# What a Minibinder Needs on the Strand Face of a DUF304 Protein

Our target is a DUF304 domain-containing protein from a Thorarchaeota archaeon, and the binder is a 77-residue minibinder.

Target sequence: MRYIEFDREFDYRVHDYLEKNYSKSYSKRWTVGDTIVAVFVHEEFVFRTSSNQTITVIYESAISQQKSRITVIASGGGQGLLGMDWGSQSAAEDTLERRIREMTTGRNASRY

Starting binder: SAKVAAAIANNPRFRQLIKRLQRMVRLLIRVDKKGDAGDESSEEIPIRLAKMILTLRRQLRRLIEEIAAEVEEEEAQ

Co-folded model of the target and the binder:
Amino acid sequence: MRYIEFDREFDYRVHDYLEKNYSKSYSKRWTVGDTIVAVFVHEEFVFRTSSNQTITVIYESAISQQKSRITVIASGGGQGLLGMDWGSQSAAEDTLERRIREMTTGRNASRY
Amino acid sequence: SAKVAAAIANNPRFRQLIKRLQRMVRLLIRVDKKGDAGDESSEEIPIRLAKMILTLRRQLRRLIEEIAAEVEEEEAQ
Repeated sequence: MRYIEFDREFDYRVHDYLEKNYSKSYSKRWTVGDTIVAVFVHEEFVFRTSSNQTITVIYESAISQQKSRITVIASGGGQGLLGMDWGSQSAAEDTLERRIREMTTGRNASRY
Repeated sequence: SAKVAAAIANNPRFRQLIKRLQRMVRLLIRVDKKGDAGDESSEEIPIRLAKMILTLRRQLRRLIEEIAAEVEEEEAQ
């Protein structure tokens, strides 16, 4: 599981990225008080274990906090015949975390 | 660190809370899809589940911070 926090000015860029790349199974947004909550679900096949891995992204953007947060959880992908998962869940979580940090560090924030 | 990551992954309460969070997310999706099929007034239930998901997320974050602090204290001795 990974927590990523970033300035709300990046919400549009991050949400667009998640919608394009992490929403094949599900994507929806709600307003809960002053907070926008979104859930993205993506499934991918892990060839090493011959199984599907589910990546769940929980997106939270609160106007009052000036910050947005995502939570990334990878599950499955390691339940092959021998039940071995040599970090495929951690690798998927690390991949998304790295990409979000790259797009939220400010140098390319003005580009869409 | 590798020690902190292993301590979190092996913590029974962490495993329980992760399973609960994932079940809650699946429930939210199922209820939302059922509401889309019939009744627009059904957005109340998905919103309640979203609040519960945010609560579970905060509990998980606190637990991770507690475990990391315990491991770091042990390493300092």

Everything that follows, structures and verdicts alike, is computed: the binding calls come from interface scores on predicted structures, not from measurements, so whether any of these designs really binds is unknown.

## 1. N11D

We begin with N11D, in a loop near the binder's start, and this mutation is predicted to be harmless. N11 has no steady contact with the target, and neither does D11. The likely reason is simple: a new negative charge that meets nothing on the target has little to gain or lose there. The starting design remains the best design so far.

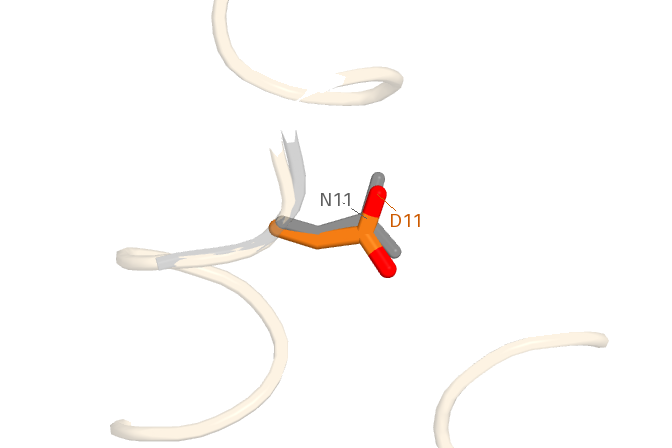
N11D in close-up, with the old side chain in gray and the new one in orange; no target residue is close enough to be drawn. Throughout, dashed lines are the polar contacts of just the one model drawn; some don't hold up in repeat predictions, and the text doesn't count them.

## 2. R57Y

Now to the third helix, for R57Y. This variant is predicted to be strongly harmful. R57 packs on the target's Y3 and T71 and forms a salt bridge with the target's E60, although it also sits near a like charge, the target's R69. With Y57, the model finds no dependable placement for the binder, so there are no new contacts to read. My inference is that tyrosine, being neutral, cannot replace the positive charge that faces E60. We keep R57.

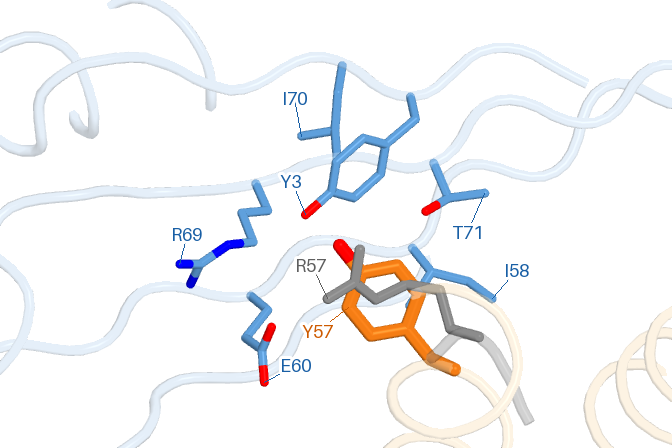
R57Y in close-up, with the target's Y3, I58, E60, R69, I70 and T71.

## 3. L28W + L54R

Two mutations together, L28W on the second helix and L54R on the third, are predicted to be strongly harmful. Before the change, L28 packs on the target's W30, while L54 packs on the target's V37 and E60. Afterwards the predicted complex is too uncertain to interpret. One plausible problem is the charge that R54 brings next to nonpolar V37, but the larger W28 could equally be at fault, and this pair cannot separate them. Both leucines stay.

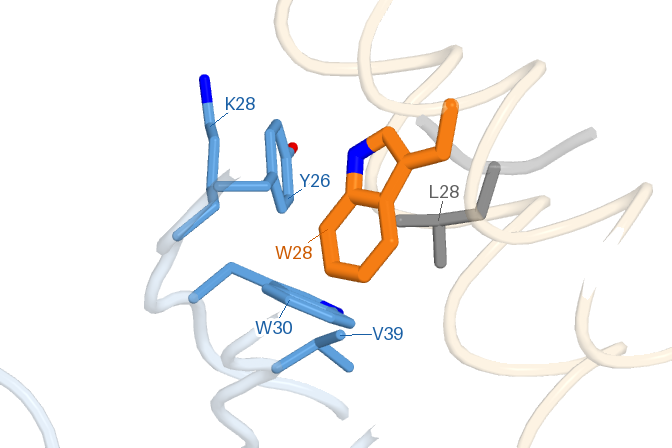
L28W in close-up, with the target's Y26, K28, W30 and V39.

## 4. R57K + R61W

Back to position 57, this time with a neighbor one turn along the helix: R57K plus R61W. The pair is predicted to be harmless. K57 keeps the salt bridge with the target's E60, packs on I58 and T71, and adds an H-bond to T71. W61 still packs on the target's Y3, as R61 did. Elsewhere, the binder's E43 loses its H-bond to the target's W30. Lysine probably works here because it carries the same positive charge as arginine. With no gain predicted, neither mutation is carried forward.

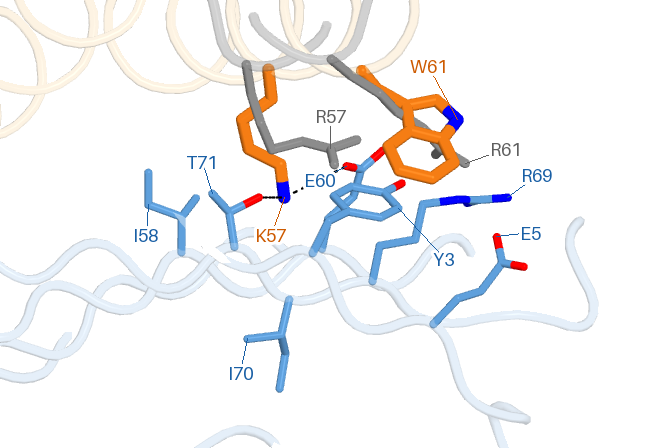
R57K and R61W in close-up, with the target's Y3, E5, I58, E60, R69, I70 and T71.

## 5. D32H + R57K

Here R57K returns with a different partner, D32H on the second helix, and the variant is predicted to be strongly harmful. D32 is a busy residue: it H-bonds to the target's Y26, packs on K28 and W30, and forms a salt bridge with K28. Once H32 and K57 are in place, no reliable interface emerges from the model. Since R57K was tolerated beside R61W, suspicion falls on D32H, perhaps because histidine lacks the negative charge that pairs with K28. That remains an inference, as D32H is not tested alone. The best design so far keeps D32 and R57.

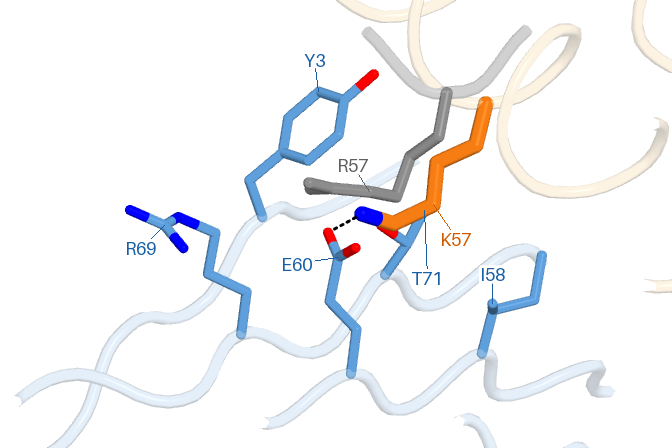
R57K in close-up, with the target's Y3, I58, E60, R69 and T71.

## 6. D36E

D36E, in the loop between the second and third helices, is predicted to be harmless. D36 forms a salt bridge with the target's K28, and E36 forms it too. Away from the mutation, R57 now also packs on the target's E60. The result fits the idea that the negative charge matters here more than the length of the side chain carrying it. D36 stays.

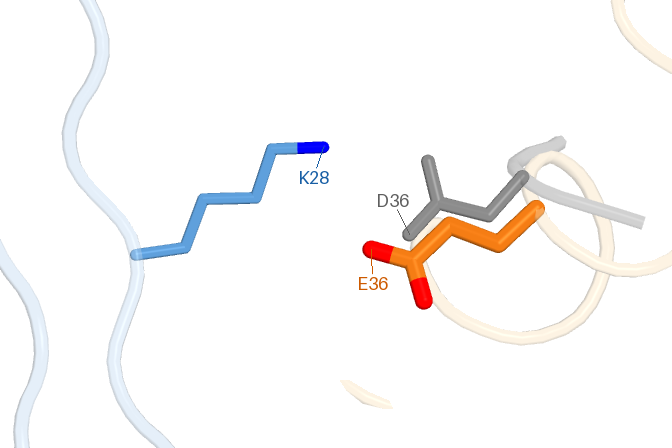
D36E in close-up, with the target's K28.

## 7. I64V

Near the end of the third helix, I64V is predicted to make next to no difference, so we can call it harmless. I64 packs on the target's M1, whereas the smaller V64 only grazes it. R57 also loses its packing on the target's Y3. Presumably the trimmed side chain gives up a contact that was contributing little. I64 remains in the best design so far.

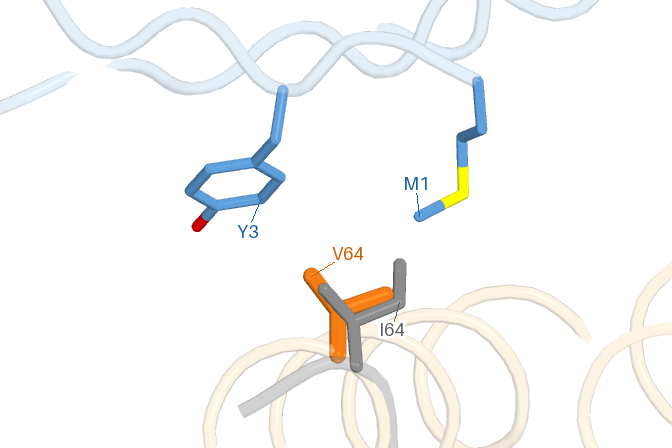
I64V in close-up, with the target's M1 and Y3.

## 8. R57K + I64Q

The same two positions now change together, as R57K plus I64Q, and this variant is predicted to be helpful. K57 packs on the target's I58 and T71 and holds the salt bridge with E60. Q64 still packs on the target's M1, as I64 did, and its side chain adds an H-bond to M1's backbone. A polar side chain that can do both may suit this spot, though the pair does not tell us how much each mutation contributes. Both are carried forward, so the best design so far now has K57 and Q64.

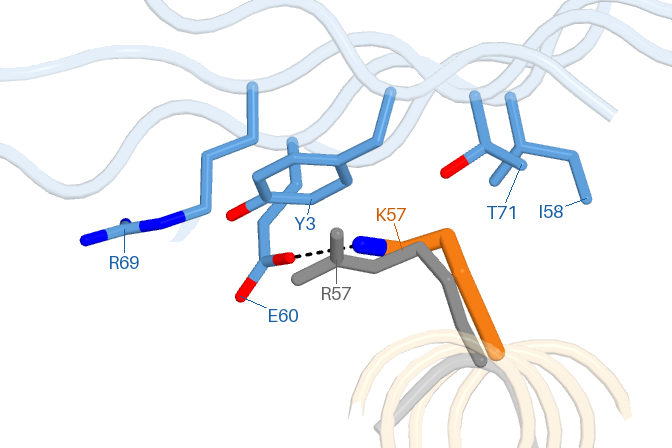
R57K in close-up, with the target's Y3, I58, E60, R69 and T71.

## 9. A9M + L21W

Two larger side chains, A9M on the first helix and L21W on the second, are predicted to be harmful. Locally they look fine: M9 packs on the target's W86 as A9 did, and W21 adds T56 to the I58 and I73 that L21 already touched. But the whole binder shifts. Q22, V25 and L28 pick up packing on the target's S75, V41 and Y26, while F14 and I18 lose M1, and I18 also loses I73. The added bulk may be what forces the shift, with no way to say which residue is responsible. Neither is kept.

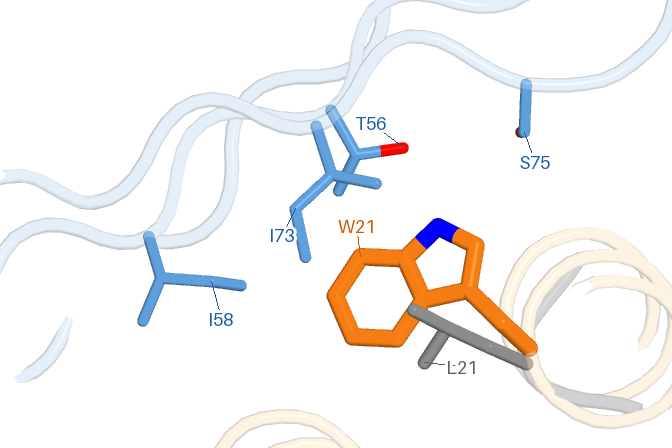
L21W in close-up, the old binder laid onto the new pose, with the target's T56, I58, I73 and S75.

## 10. S42T + R61W

R61W comes back, now with S42T at the start of the third helix, and the variant is predicted to be harmful. Position 42 has no steady target contact before or after. R61 currently packs on the target's Y3 and H-bonds to it; W61 keeps the packing only. Q64 also loses its H-bond to M1's backbone. Tryptophan's lack of charge and its limited ability to H-bond may be a poor exchange here, but S42T was not tested separately. R61 and S42 stay.

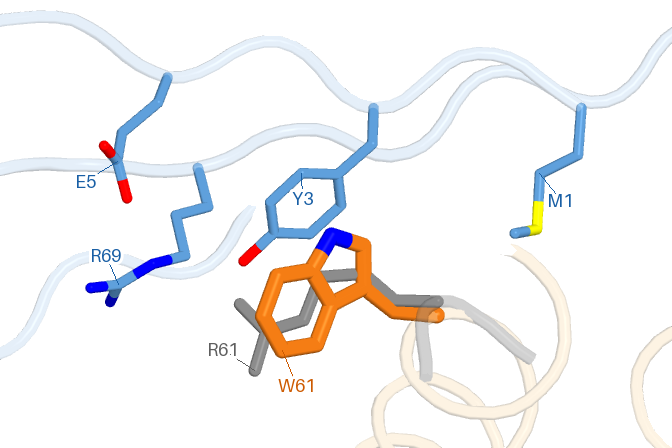
R61W in close-up, with the target's M1, Y3, E5 and R69.

## 11. I47R

I47R, on the third helix, is a single mutation and is predicted to be helpful. I47 packs on the target's W30 and V32. R47 still packs on W30, gives up V32, and uses its side chain to H-bond to the backbone of T31. A50 gains packing on W30, while K33 loses Y26 and K57 loses T71. A long, polar side chain seems to suit this edge, where it can satisfy a strand's backbone. R47 joins the best design so far.

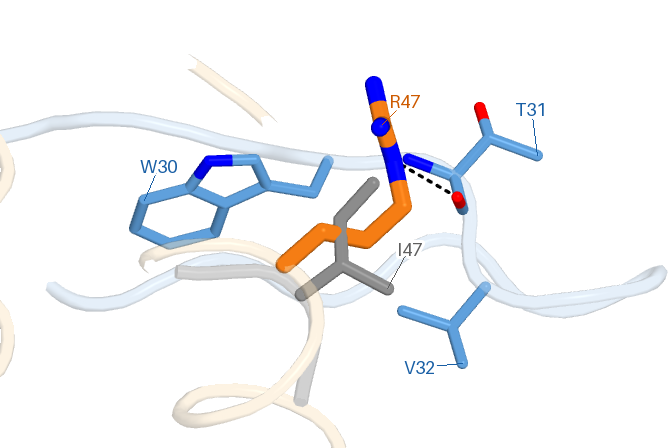
I47R in close-up, with the target's W30, T31 and V32.

## 12. K33I

At the end of the second helix, K33I is predicted to be strongly harmful. The contacts hardly prepare us for that. K33 only brushes the target's S25 and Y26, and I33 has no steady contact. I29 gains V41 and K57 regains T71, while E43 loses its H-bond to W30, a loss that was harmless in the fourth variant. Losing a positive charge for a greasy side chain may matter, but the contacts do not explain so large an effect. K33 stays.

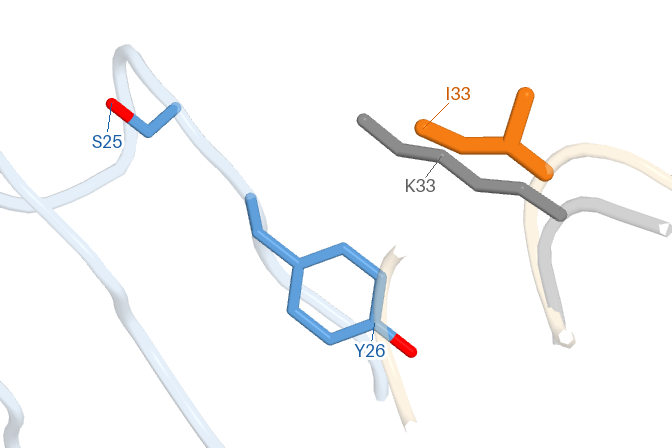
K33I in close-up, with the target's S25 and Y26.

## 13. P46S + A50L

Two neighbors of R47 change next, P46S and A50L, and together they are predicted to be helpful. P46 packs on the target's W30; S46 touches W30 and K28 only lightly. L50 does more than A50, packing on V37 as well as W30. Around them, Q22 gains S75, L28 gains Y26 and I29 gains V41, while I18 loses M1, L21 loses I58 and E43 loses its H-bond to W30. A larger nonpolar side chain at 50 plausibly suits this nonpolar patch, but the share owed to each mutation is unknown. S46 and L50 enter the best design so far.

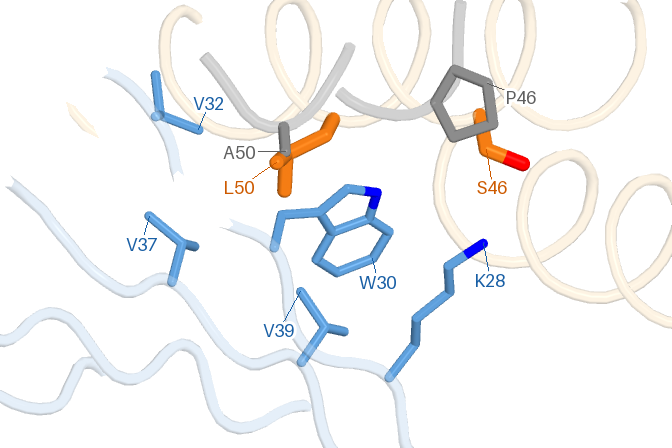
A50L and P46S in close-up, with the target's K28, W30, V32, V37 and V39.

## 14. K33R + E65Q

Position 33 again, now as K33R with E65Q on the third helix: predicted to be harmless. K33 merely skims the target's S25, whereas R33 uses its side chain to H-bond to S25's backbone. Position 65 has no steady target contact either way. Arginine keeps the positive charge, which may be why nothing is lost. The best design so far is unchanged.

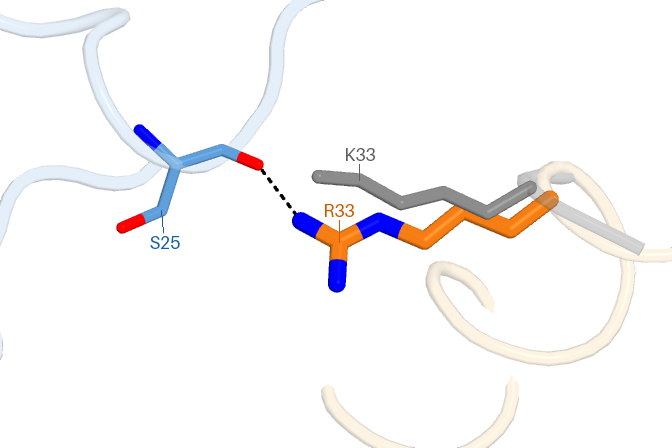
K33R in close-up, with the target's S25.

## 15. A2F + R47T

A2F, on the first helix, joined with R47T, is predicted to be harmless. A2 touches nothing steadily, while F2 packs on the target's W86, one aromatic ring against another. T47 loses R47's H-bond to T31's backbone and barely reaches W30, and S46 gains an H-bond to K28. Perhaps the new contacts offset the lost one; the pair cannot settle it. A2 and R47 remain.

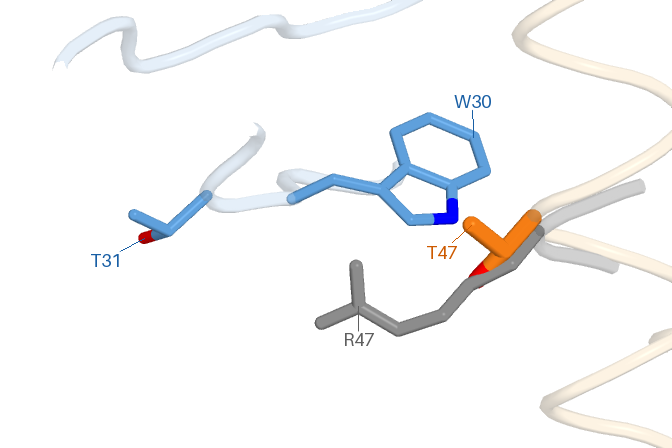
R47T in close-up, with the target's W30 and T31.

## 16. K33R

K33R by itself is also predicted to be harmless. As before, the light touch on the target's S25 becomes a side-chain H-bond to its backbone. The same charge is kept, and the extra bond apparently adds little. K33 stays in place.

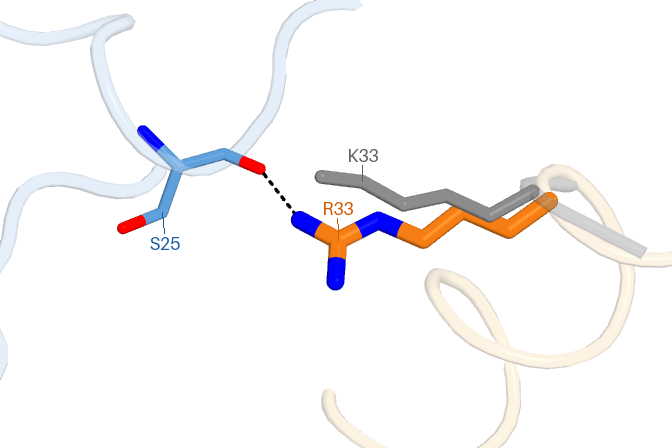
K33R in close-up, with the target's S25.

## 17. L21F

L21F, in the middle of the second helix, is predicted to be harmless. L21 packs on the target's I73; F21 reaches T56 and I58 as well. Both side chains are nonpolar, which probably explains why the swap is tolerated, yet the wider contact brings no predicted gain. L21 is retained.

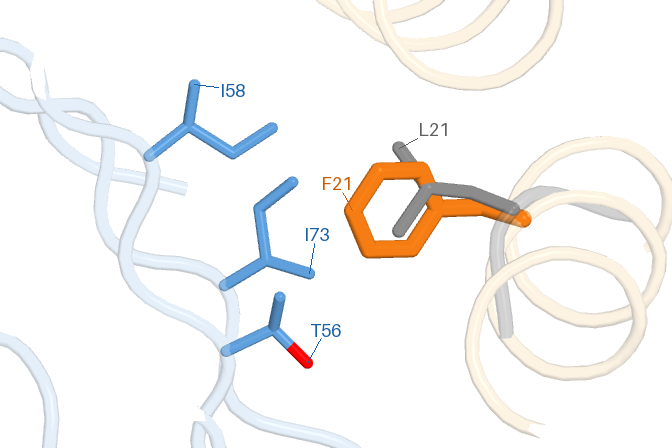
L21F in close-up, with the target's T56, I58 and I73.

## 18. K57A + R61W

K57A with R61W is predicted to be harmful. K57 packs on the target's I58 and T71 and forms the salt bridge with E60; A57 merely grazes M1, Y3 and I58. W61 packs on M1 and Y3, where R61 had only Y3. R58 picks up a salt bridge with E60, but also comes close to R69, a like charge. Alanine is probably too short and too plain to do lysine's job, although R61W may share the blame. K57 and R61 stay.

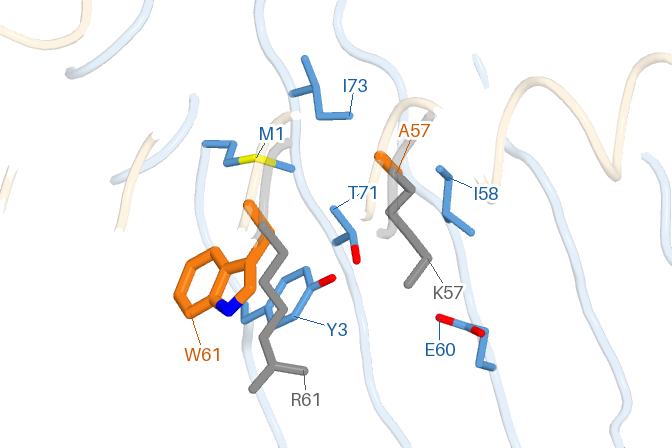
K57A and R61W in close-up, with the target's M1, Y3, I58, E60, T71 and I73.

## What this target wants from a binder

The overall best is the design from the thirteenth variant, carrying P46S, I47R, A50L, R57K and I64Q. It is predicted to be far better than the start.

Final binder: SAKVAAAIANNPRFRQLIKRLQRMVRLLIRVDKKGDAGDESSEEISRRLLKMILTLKRQLRRLQEEIAAEVEEEEAQ

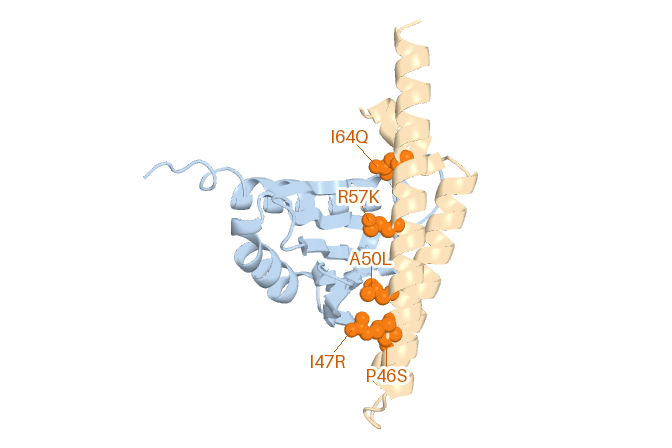
The whole final complex, target in pale blue and binder in pale orange, with the side chains that differ from the start as orange spheres.

The predictions favor a binder whose second and third helices lie across the target's strands, nonpolar in the middle and charged or polar where the target offers a partner.

Position 57 wants a positive charge facing the target's E60: lysine and arginine both serve, while tyrosine fails and alanine does poorly in company with R61W. Negative charges at 32 and 36 answer K28. Aspartate and glutamate are interchangeable at 36, and histidine at 32 is best avoided, though it was tried only alongside R57K.

Nonpolar side chains suit 21, 28, 50 and 54, against I73, W30 and V37. Phenylalanine is tolerated at 21, but tryptophan there came with a shifted pose and a loss. Leucine at 50 looks favorable, with its credit shared with S46.

Polar side chains that reach the target's backbone are worth trying at its edges: R47 toward T31, and Q64 toward M1, the latter tested only with R57K. At 33, keep lysine or arginine and avoid isoleucine, even though the contacts don't show why. At 61, arginine is the safer choice, since tryptophan never brought a predicted gain.

Above all, more contact is not automatically better: L21F gained contacts without any predicted benefit.